# Mutating a minibinder against a DUF488 domain protein

The target is a DUF488 domain-containing protein from Actinomycetota: MTATIVSVGYQGRSVDELIDVLRTGEVELLVDVRLNPISRKPGFSKKPLSQALAEAGIGYRHERALGNPRDNRDPFDRERYEAYLLEVGSAALVEMLELAKSVRIALLCFEREHSDCHRSCILDFAAQKHAVRMLKL

The starting binder is a 69-residue miniprotein: SDNVSDKEAEELAQEMVDLAIDMKLDEKDAIDYYKELFVQLFGPNGDKDVFYDLFDRFLIKFRIEKAKQ

Here is the predicted structure of the unmutated complex.
Amino acid sequence: MTATIVSVGYQGRSVDELIDVLRTGEVELLVDVRLNPISRKPGFSKKPLSQALAEAGIGYRHERALGNPRDNRDPFDRERYEAYLLEVGSAALVEMLELAKSVRIALLCFEREHSDCHRSCILDFAAQKHAVRMLKL
Amino acid sequence: SDNVSDKEAEELAQEMVDLAIDMKLDEKDAIDYYKELFVQLFGPNGDKDVFYDLFDRFLIKFRIEKAKQ
């Protein structure tokens, strides 16, 4: 049984455009993996985002433990994030994988490109555990 | 540019309050949290006067909200 996990970034998208993308992916739950779920981009801070998603019938959950640590930005160090994920984020990762067995989830961060974001590291770990397929949107 | 309309500043300040309440931060911790987020919100070359205006709006709204609790 292969779970599908969607990868999505909001760079260059309005909230309505994000919702359209999530519906194309048949996403039931957005898992926000930003360390700090606040943005100057209209509608992308935690509360307004979760409200817009709820109106569209899409769940929202913020997983701070899967966030990229503040001291690992500009530049992003993939190996440092992977160590953090195993050390601190592992319980959140296991919970995410269990949830993905029964609901279509998407991981959200800013970067439009999957490979530019720590969400790529999360999904690479998930694929190593087996039974996970990525859908990049 | 760092130009922030009055509407954008009011909305963002409220979102900052909502997040700080969600995180259960007291005033000192909320101040420290948002001082460290300046670069995320405004970039490394962000206009500090715009940030200080936003921050003042945040503090007023946060104190009002905490007084309700």

The target site comprises loop residues L35 through R40, S45, R70 and R73, together with helical residues K46, K47, P48 and R64. It is rich in positive charge, and the binder faces it with helices 1 and 2. Every structure here is a model, and every gain, loss or tie is a computed estimate rather than a measurement.

## V4E and L37E

Q: What happens with V4E in the binder's N-terminal loop and L37E in helix 2?

A: The mutant underperforms badly in silico, and the starting design remains the running best. V4 only grazed target R40, while L37 rested against target N36. The mutant cannot be placed reliably, so its contacts are unknown. Burying a charge at 37 may be costly, but the mutations are not separated.

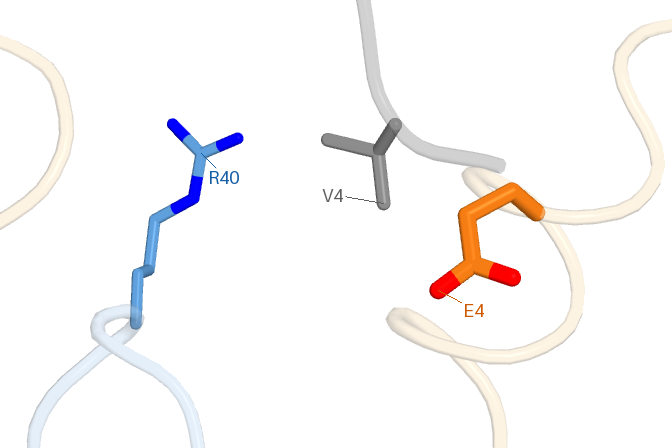
V4E (old side chain gray, new orange) near target R40 (blue), with the mutant laid onto the earlier pose. Only one of the repeated predictions is pictured each time, with dashes for its possible hydrogen bonds; some don't hold up in repeat predictions, and the text doesn't count them.

## E15H and Y34F

Q: How does E15H in helix 1 fare with Y34F in helix 2?

A: The modelled interface deteriorates sharply, and both mutations are dropped. E15 hydrogen-bonded to target S45 and lay against S45 and P48, while Y34 touched target I38. The pair removes a negative charge and a hydroxyl, but no dependable pose emerges to show which matters.

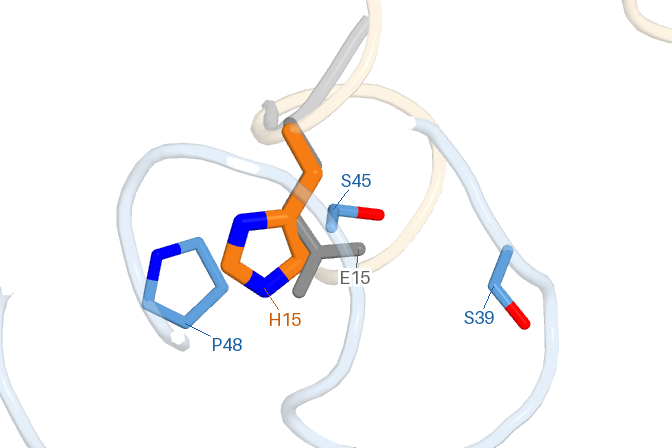
E15H near target S39, S45 and P48, overlaid on the earlier pose.

## Q40L and L41F

Q: What do Q40L and L41F do in helix 2?

A: This mutant underperforms in silico and is set aside. Q40 hydrogen-bonded to target N36 and to the backbone of N36 and I38. Leucine's side chain cannot form such bonds and merely brushes target R73. F41 keeps the packing against target I38 and R40 and adds a backbone hydrogen bond to R40. The lost polar contacts are a plausible cause, though the extra bulk at 41 may contribute.

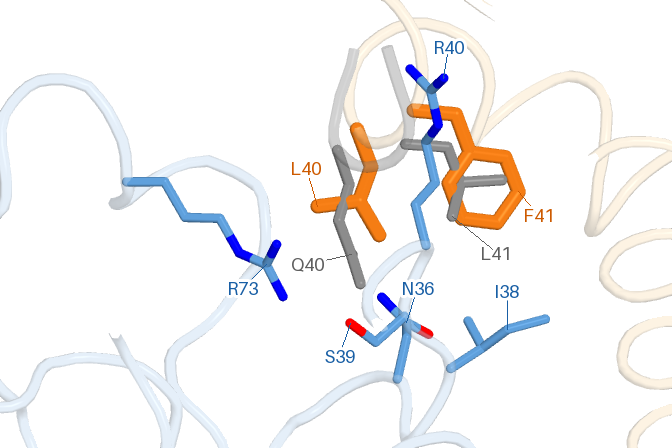
Q40L and L41F beside target N36, I38, S39, R40 and R73.

## F42E

Q: What follows from F42E alone, in helix 2?

A: A large deterioration of the modelled interface follows, so F42 stays. Its ring lay against target R40. Glutamate could in principle pair with arginine, yet the mutant has no trustworthy pose. The position probably needs a large nonpolar surface, whether for R40 or for the binder's own fold.

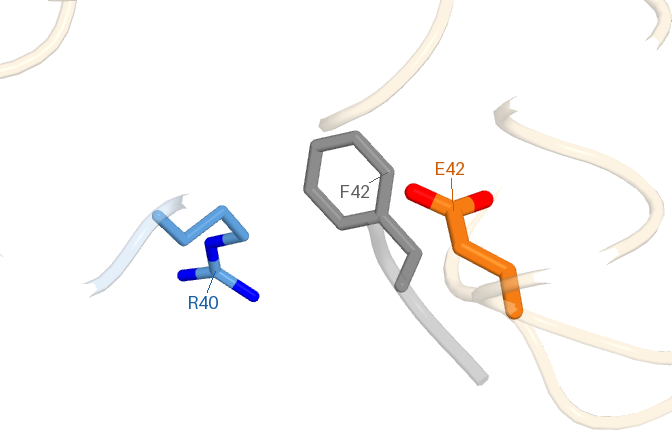
F42E near target R40, overlaid on the earlier pose.

## E15D

Q: How does the binder respond to E15D in helix 1?

A: The mutant outperforms the starting design in silico and becomes the running best. D15 keeps the hydrogen bond to target S45 and the packing on S45 and P48. Elsewhere, D22 gains packing against target K46, and L41 loses it against target R40. The shorter acid may let helix 1 sit more snugly.

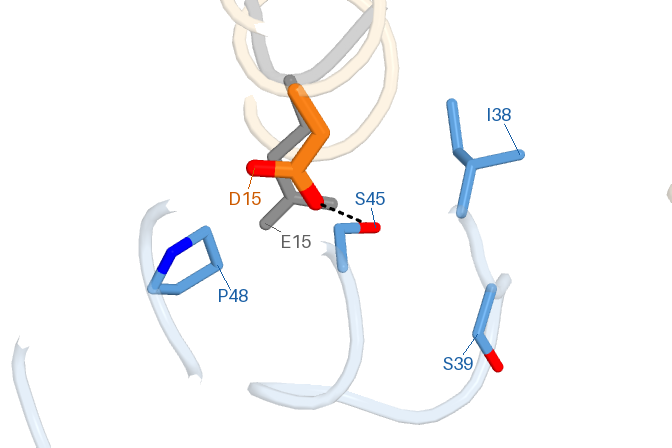
E15D with target I38, S39, S45 and P48.

## L12A and F42L

Q: What comes of L12A in helix 1 with F42L in helix 2?

A: The pair underperforms by a wide margin in silico and is not kept. L12 covered target I38 and F42 met target R40, but the mutant's placement is too uncertain to read. Shrinking both side chains may leave too little nonpolar surface to hold this loop.

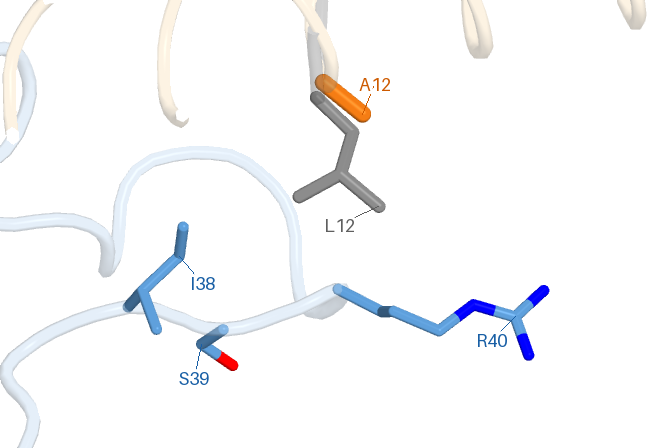
L12A near target I38, S39 and R40, overlaid on the earlier pose.

## L37I and D56N

Q: How do L37I in helix 2 and D56N in helix 3 perform?

A: The modelled interface improves, and both join E15D in the running best. I37 rests on target N36 just as leucine did, and position 56 makes no lasting target contact before or after. The contacts do not explain the gain, and neither mutation can take sole credit.

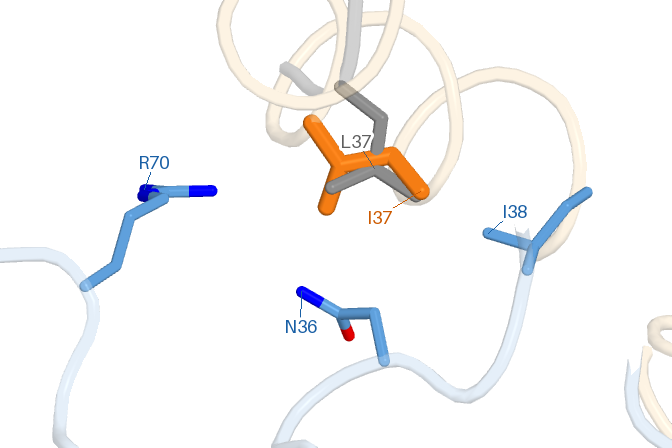
L37I with target N36, I38 and R70.

## L12F and Y33E

Q: What is the effect of L12F in helix 1 and Y33E in helix 2?

A: The mutant heavily underperforms the running best in silico and is discarded. F12 still meets target I38. E33 gives up tyrosine's hydrogen bond and packing with target N36 for a salt bridge to target R70. Q40 also loses its bond to the target's N36 backbone, and Y34 leaves target I38, although I37 reaches it. A looser hold on N36 or crowding by F12 could be responsible.

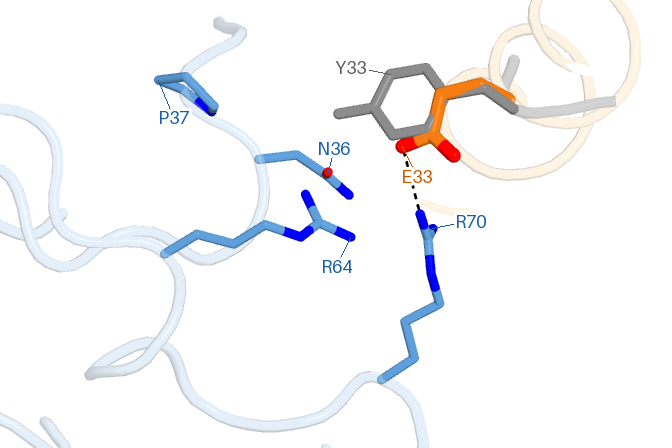
Y33E with target N36, P37, R64 and R70.

## Y34F and I37L

Q: What happens in helix 2 with Y34F and I37L, which restores the original leucine?

A: The modelled interface improves, making the running best the starting sequence plus E15D, Y34F and D56N. F34 has no steady target contact, whereas Y34 touched target I38. L37 now meets target I38 as well as N36, D15 also reaches I38, and L12 shifts from I38 to target R40. N3 gains a backbone hydrogen bond to R40, while D18 loses its salt bridge to target K47.

Repacking around the target loop may underlie the gain. Since F34 is acceptable here, H15 looks the likelier problem in the earlier E15H and Y34F pair.

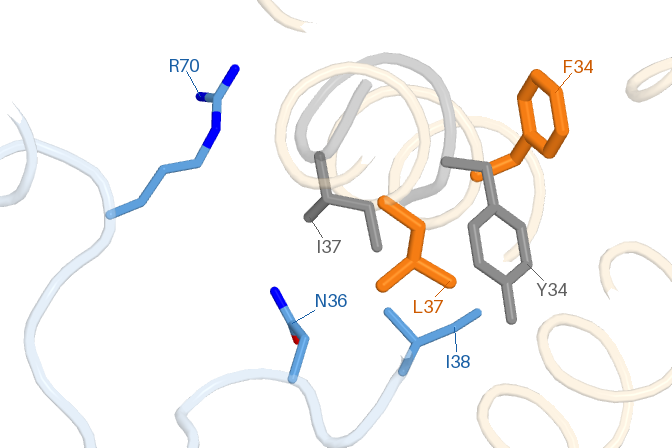
Y34F and I37L with target N36, I38 and R70.

## L19F and E36Y

Q: How do L19F in helix 1 and E36Y in helix 2 fare?

A: The modelled interface deteriorates greatly, so neither is adopted. F19 keeps target P37 and K46 but exchanges I38 for H62 and R64, and D15 and M16 also lose target I38. Y36 still lies against target R70 but lacks glutamate's hydrogen bond to target N36 and salt bridge to R64. The larger rings may displace the binder from I38, and the lost charge may add to the cost.

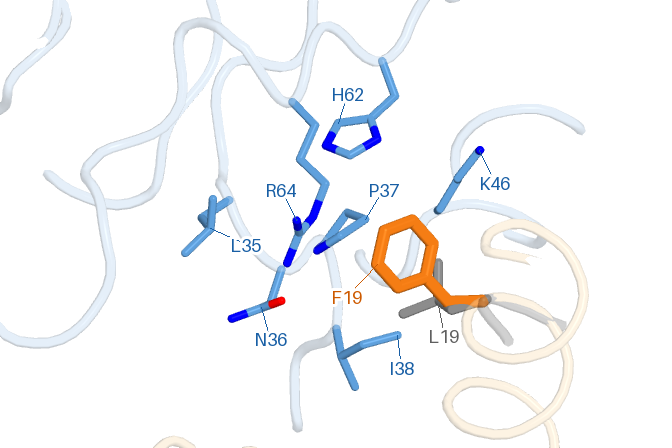
L19F with target P37, I38, K46, H62 and R64.

## V4S and D22Q

Q: What results from V4S in the N-terminal loop and D22Q in helix 1?

A: In silico the mutant underperforms severely, and it is left behind. The binder adopts a different pose, in which S4 has no steady contact and Q22 only skims target R40. D22 had formed a salt bridge with target K46, while V4 hardly touched the target. That suggests the acid helps to orient the binder, though D22Q is not tested alone.

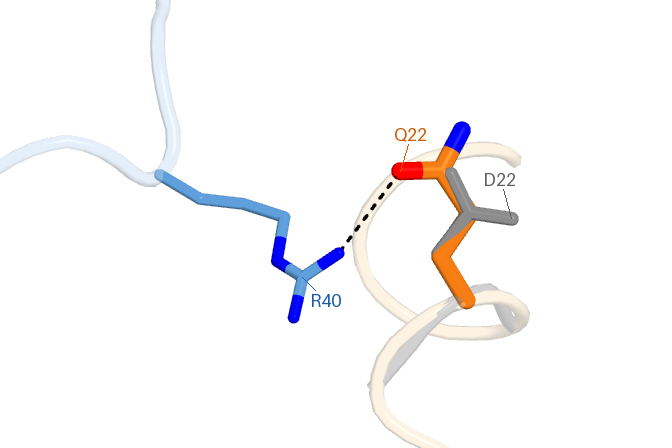
D22Q near target R40, with the old binder laid onto the new pose.

## L12F and F42H

Q: What does L12F in helix 1 do alongside F42H in helix 2?

A: A steep deterioration of the modelled interface results, and the running best stands. F12 stays against target R40, but H42 scarcely reaches it. The N3 backbone hydrogen bond and E8 salt bridge to R40 disappear, as does the E36 salt bridge to target R64. Either a bulkier residue at 12 or a smaller, more polar ring at 42 could unsettle the packing around R40.

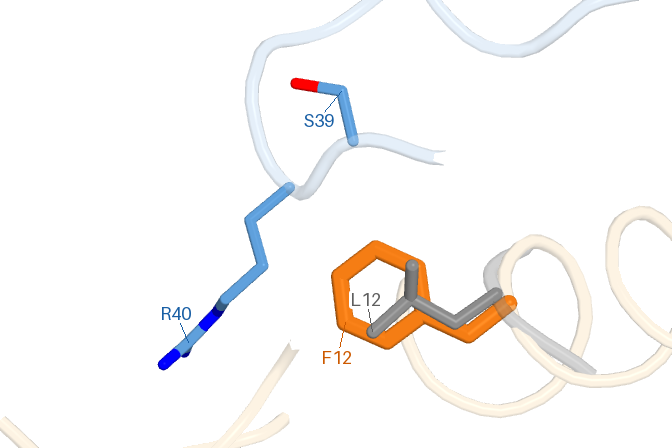
L12F with target S39 and R40.

## L19M and L37N

Q: How does L19M in helix 1 combine with L37N in helix 2?

A: The mutant underperforms drastically in silico and goes no further. M19 still touches target P37, I38 and K46, and the new asparagine still touches target N36 and I38, so the contacts offer no explanation. A polar amide may be poorly suited beside I38, or flexible methionine may fit less firmly.

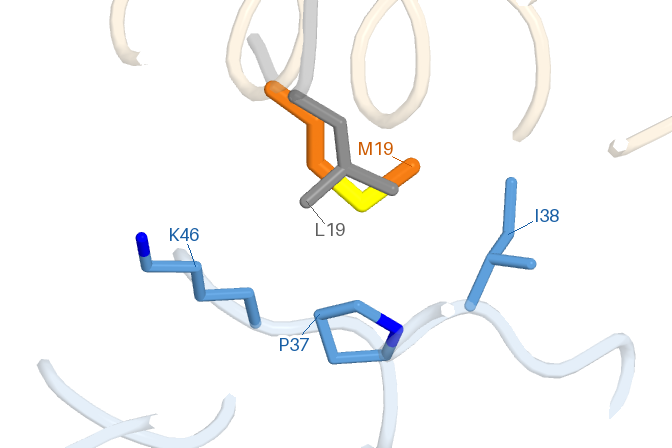
L19M with target P37, I38 and K46.

## E36P

Q: What does E36P do by itself in helix 2?

A: The modelled interface deteriorates, and E36 is retained. Proline still touches target R70 but loses the hydrogen bond to target N36 and the salt bridge to R64. M23 and Y33 pick up contacts with target R64, while D15 and M16 lose target I38. Removing the charge and placing proline within a helix could both hurt.

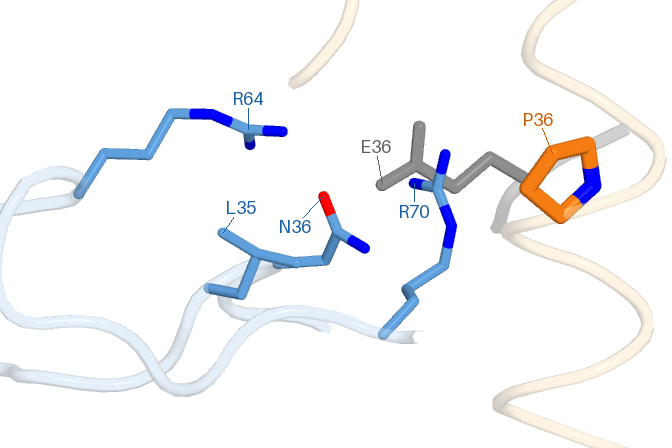
E36P with target L35, N36, R64 and R70.

## D18S and E36D

Q: What about D18S in helix 1 with E36D in helix 2?

A: The mutant roughly ties in silico, leaving the running best unchanged. S18 lies against target K47 as aspartate did. D36 gives up target N36 and R64 but forms a salt bridge with R70, while D15, M16 and L37 lose target I38. Set beside E36P, this suggests that a helix-compatible acid at 36 matters more than which arginine it pairs with.

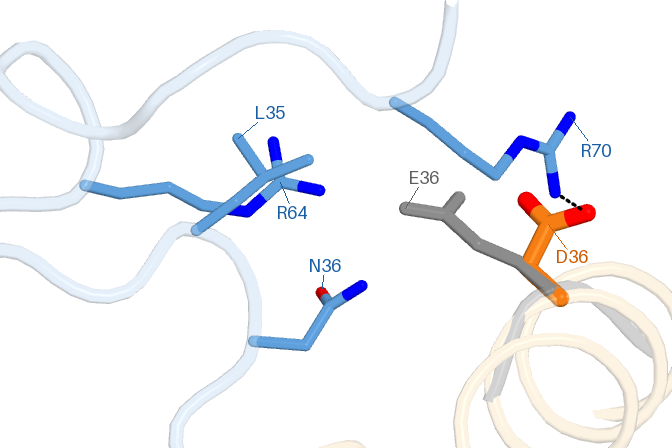
E36D with target L35, N36, R64 and R70.

## L37V

Q: How does the single mutation L37V in helix 2 perform?

A: It underperforms in silico, so leucine stays. V37 touches the same target residues, N36 and I38. Being a carbon smaller than leucine or isoleucine, it probably fills the space less completely.

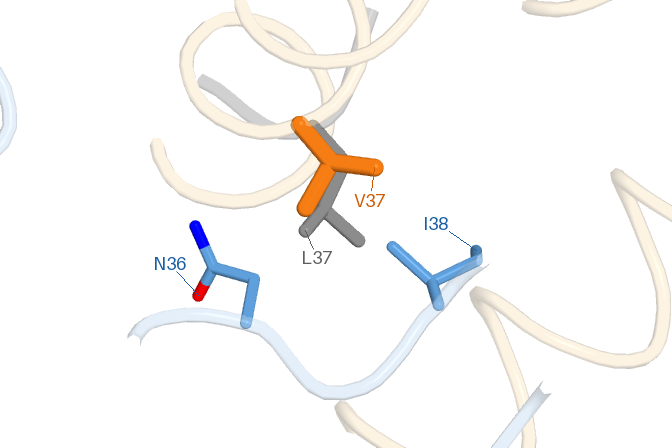
L37V with target N36 and I38.

## D18W

Q: What changes with D18W in helix 1?

A: The modelled interface holds about level, and the mutation is not carried forward. W18 rests against target K47, as D18 did, while D15 trades target I38 for P48. With serine also tolerated, position 18 seems to have little preference for size or charge.

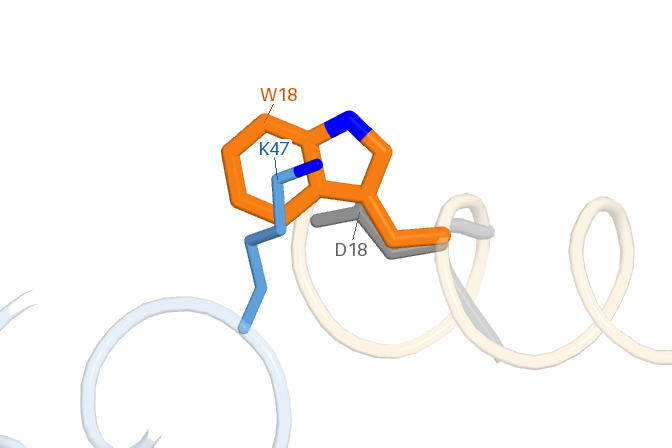
D18W beside target K47.

## S1D and Q40S

Q: How do S1D at the N-terminus and Q40S in helix 2 fare?

A: They perform about as well as the running best in silico and do not replace it. D1 keeps the backbone hydrogen bond to target R40, which needs no particular side chain. S40 loses the bond to the target's N36 backbone but still hydrogen-bonds to that residue. E36 gains packing on target N36 as Y33 loses it. A small polar group may suffice at 40.

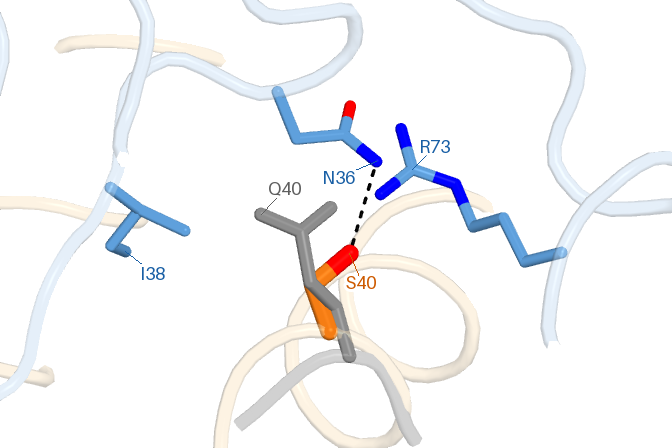
Q40S with target N36, I38 and R73.

## The final design

The overall best carries E15D, Y34F and D56N. It far outperforms the starting design in silico, and its interface is predicted with confidence.

Its sequence is: SDNVSDKEAEELAQDMVDLAIDMKLDEKDAIDYFKELFVQLFGPNGDKDVFYDLFNRFLIKFRIEKAKQ

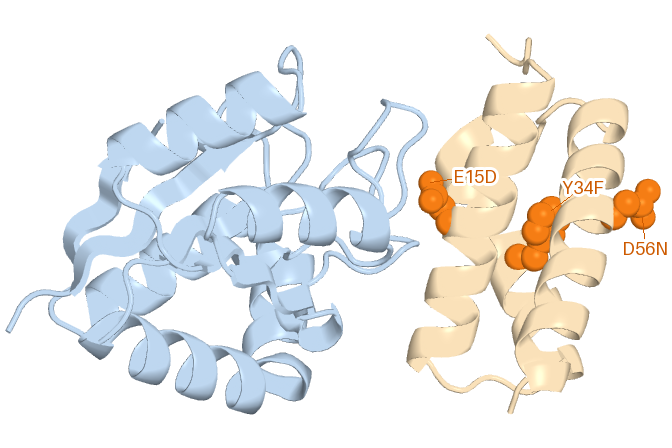
The final complex, with the target pale blue, the binder pale orange and side chains that differ from the start as orange spheres.

## What this target wants

The predictions favor a nonpolar surface cradling the target's N36 to R40 loop. Binder M16, L19, L37 and L41 surround target I38, while L12 and F42 lie against target R40. Single mutations support phenylalanine over glutamate at 42 and leucine over valine at 37. The case for leucine at 12 and 19 rests only on paired mutations.

Around this core, the models favor aspartate at binder position 15 for target S45, an acid at 22 for target K46, and an acid at 36 for target R64 or R70. Binder E8 pairs with target R40 but is never varied. Hydrogen-bonding side chains at 33 and 40 hold target N36, with serine tolerated at 40. Position 18 appears permissive, and F34 and N56 make no steady target contact.

The predictions argue against proline at 36 and, less certainly, against polar residues at 37, a nonpolar residue at 40, or resizing L12. Although the site is positively charged, they do not favor acids in place of the side chains that pack against its loop.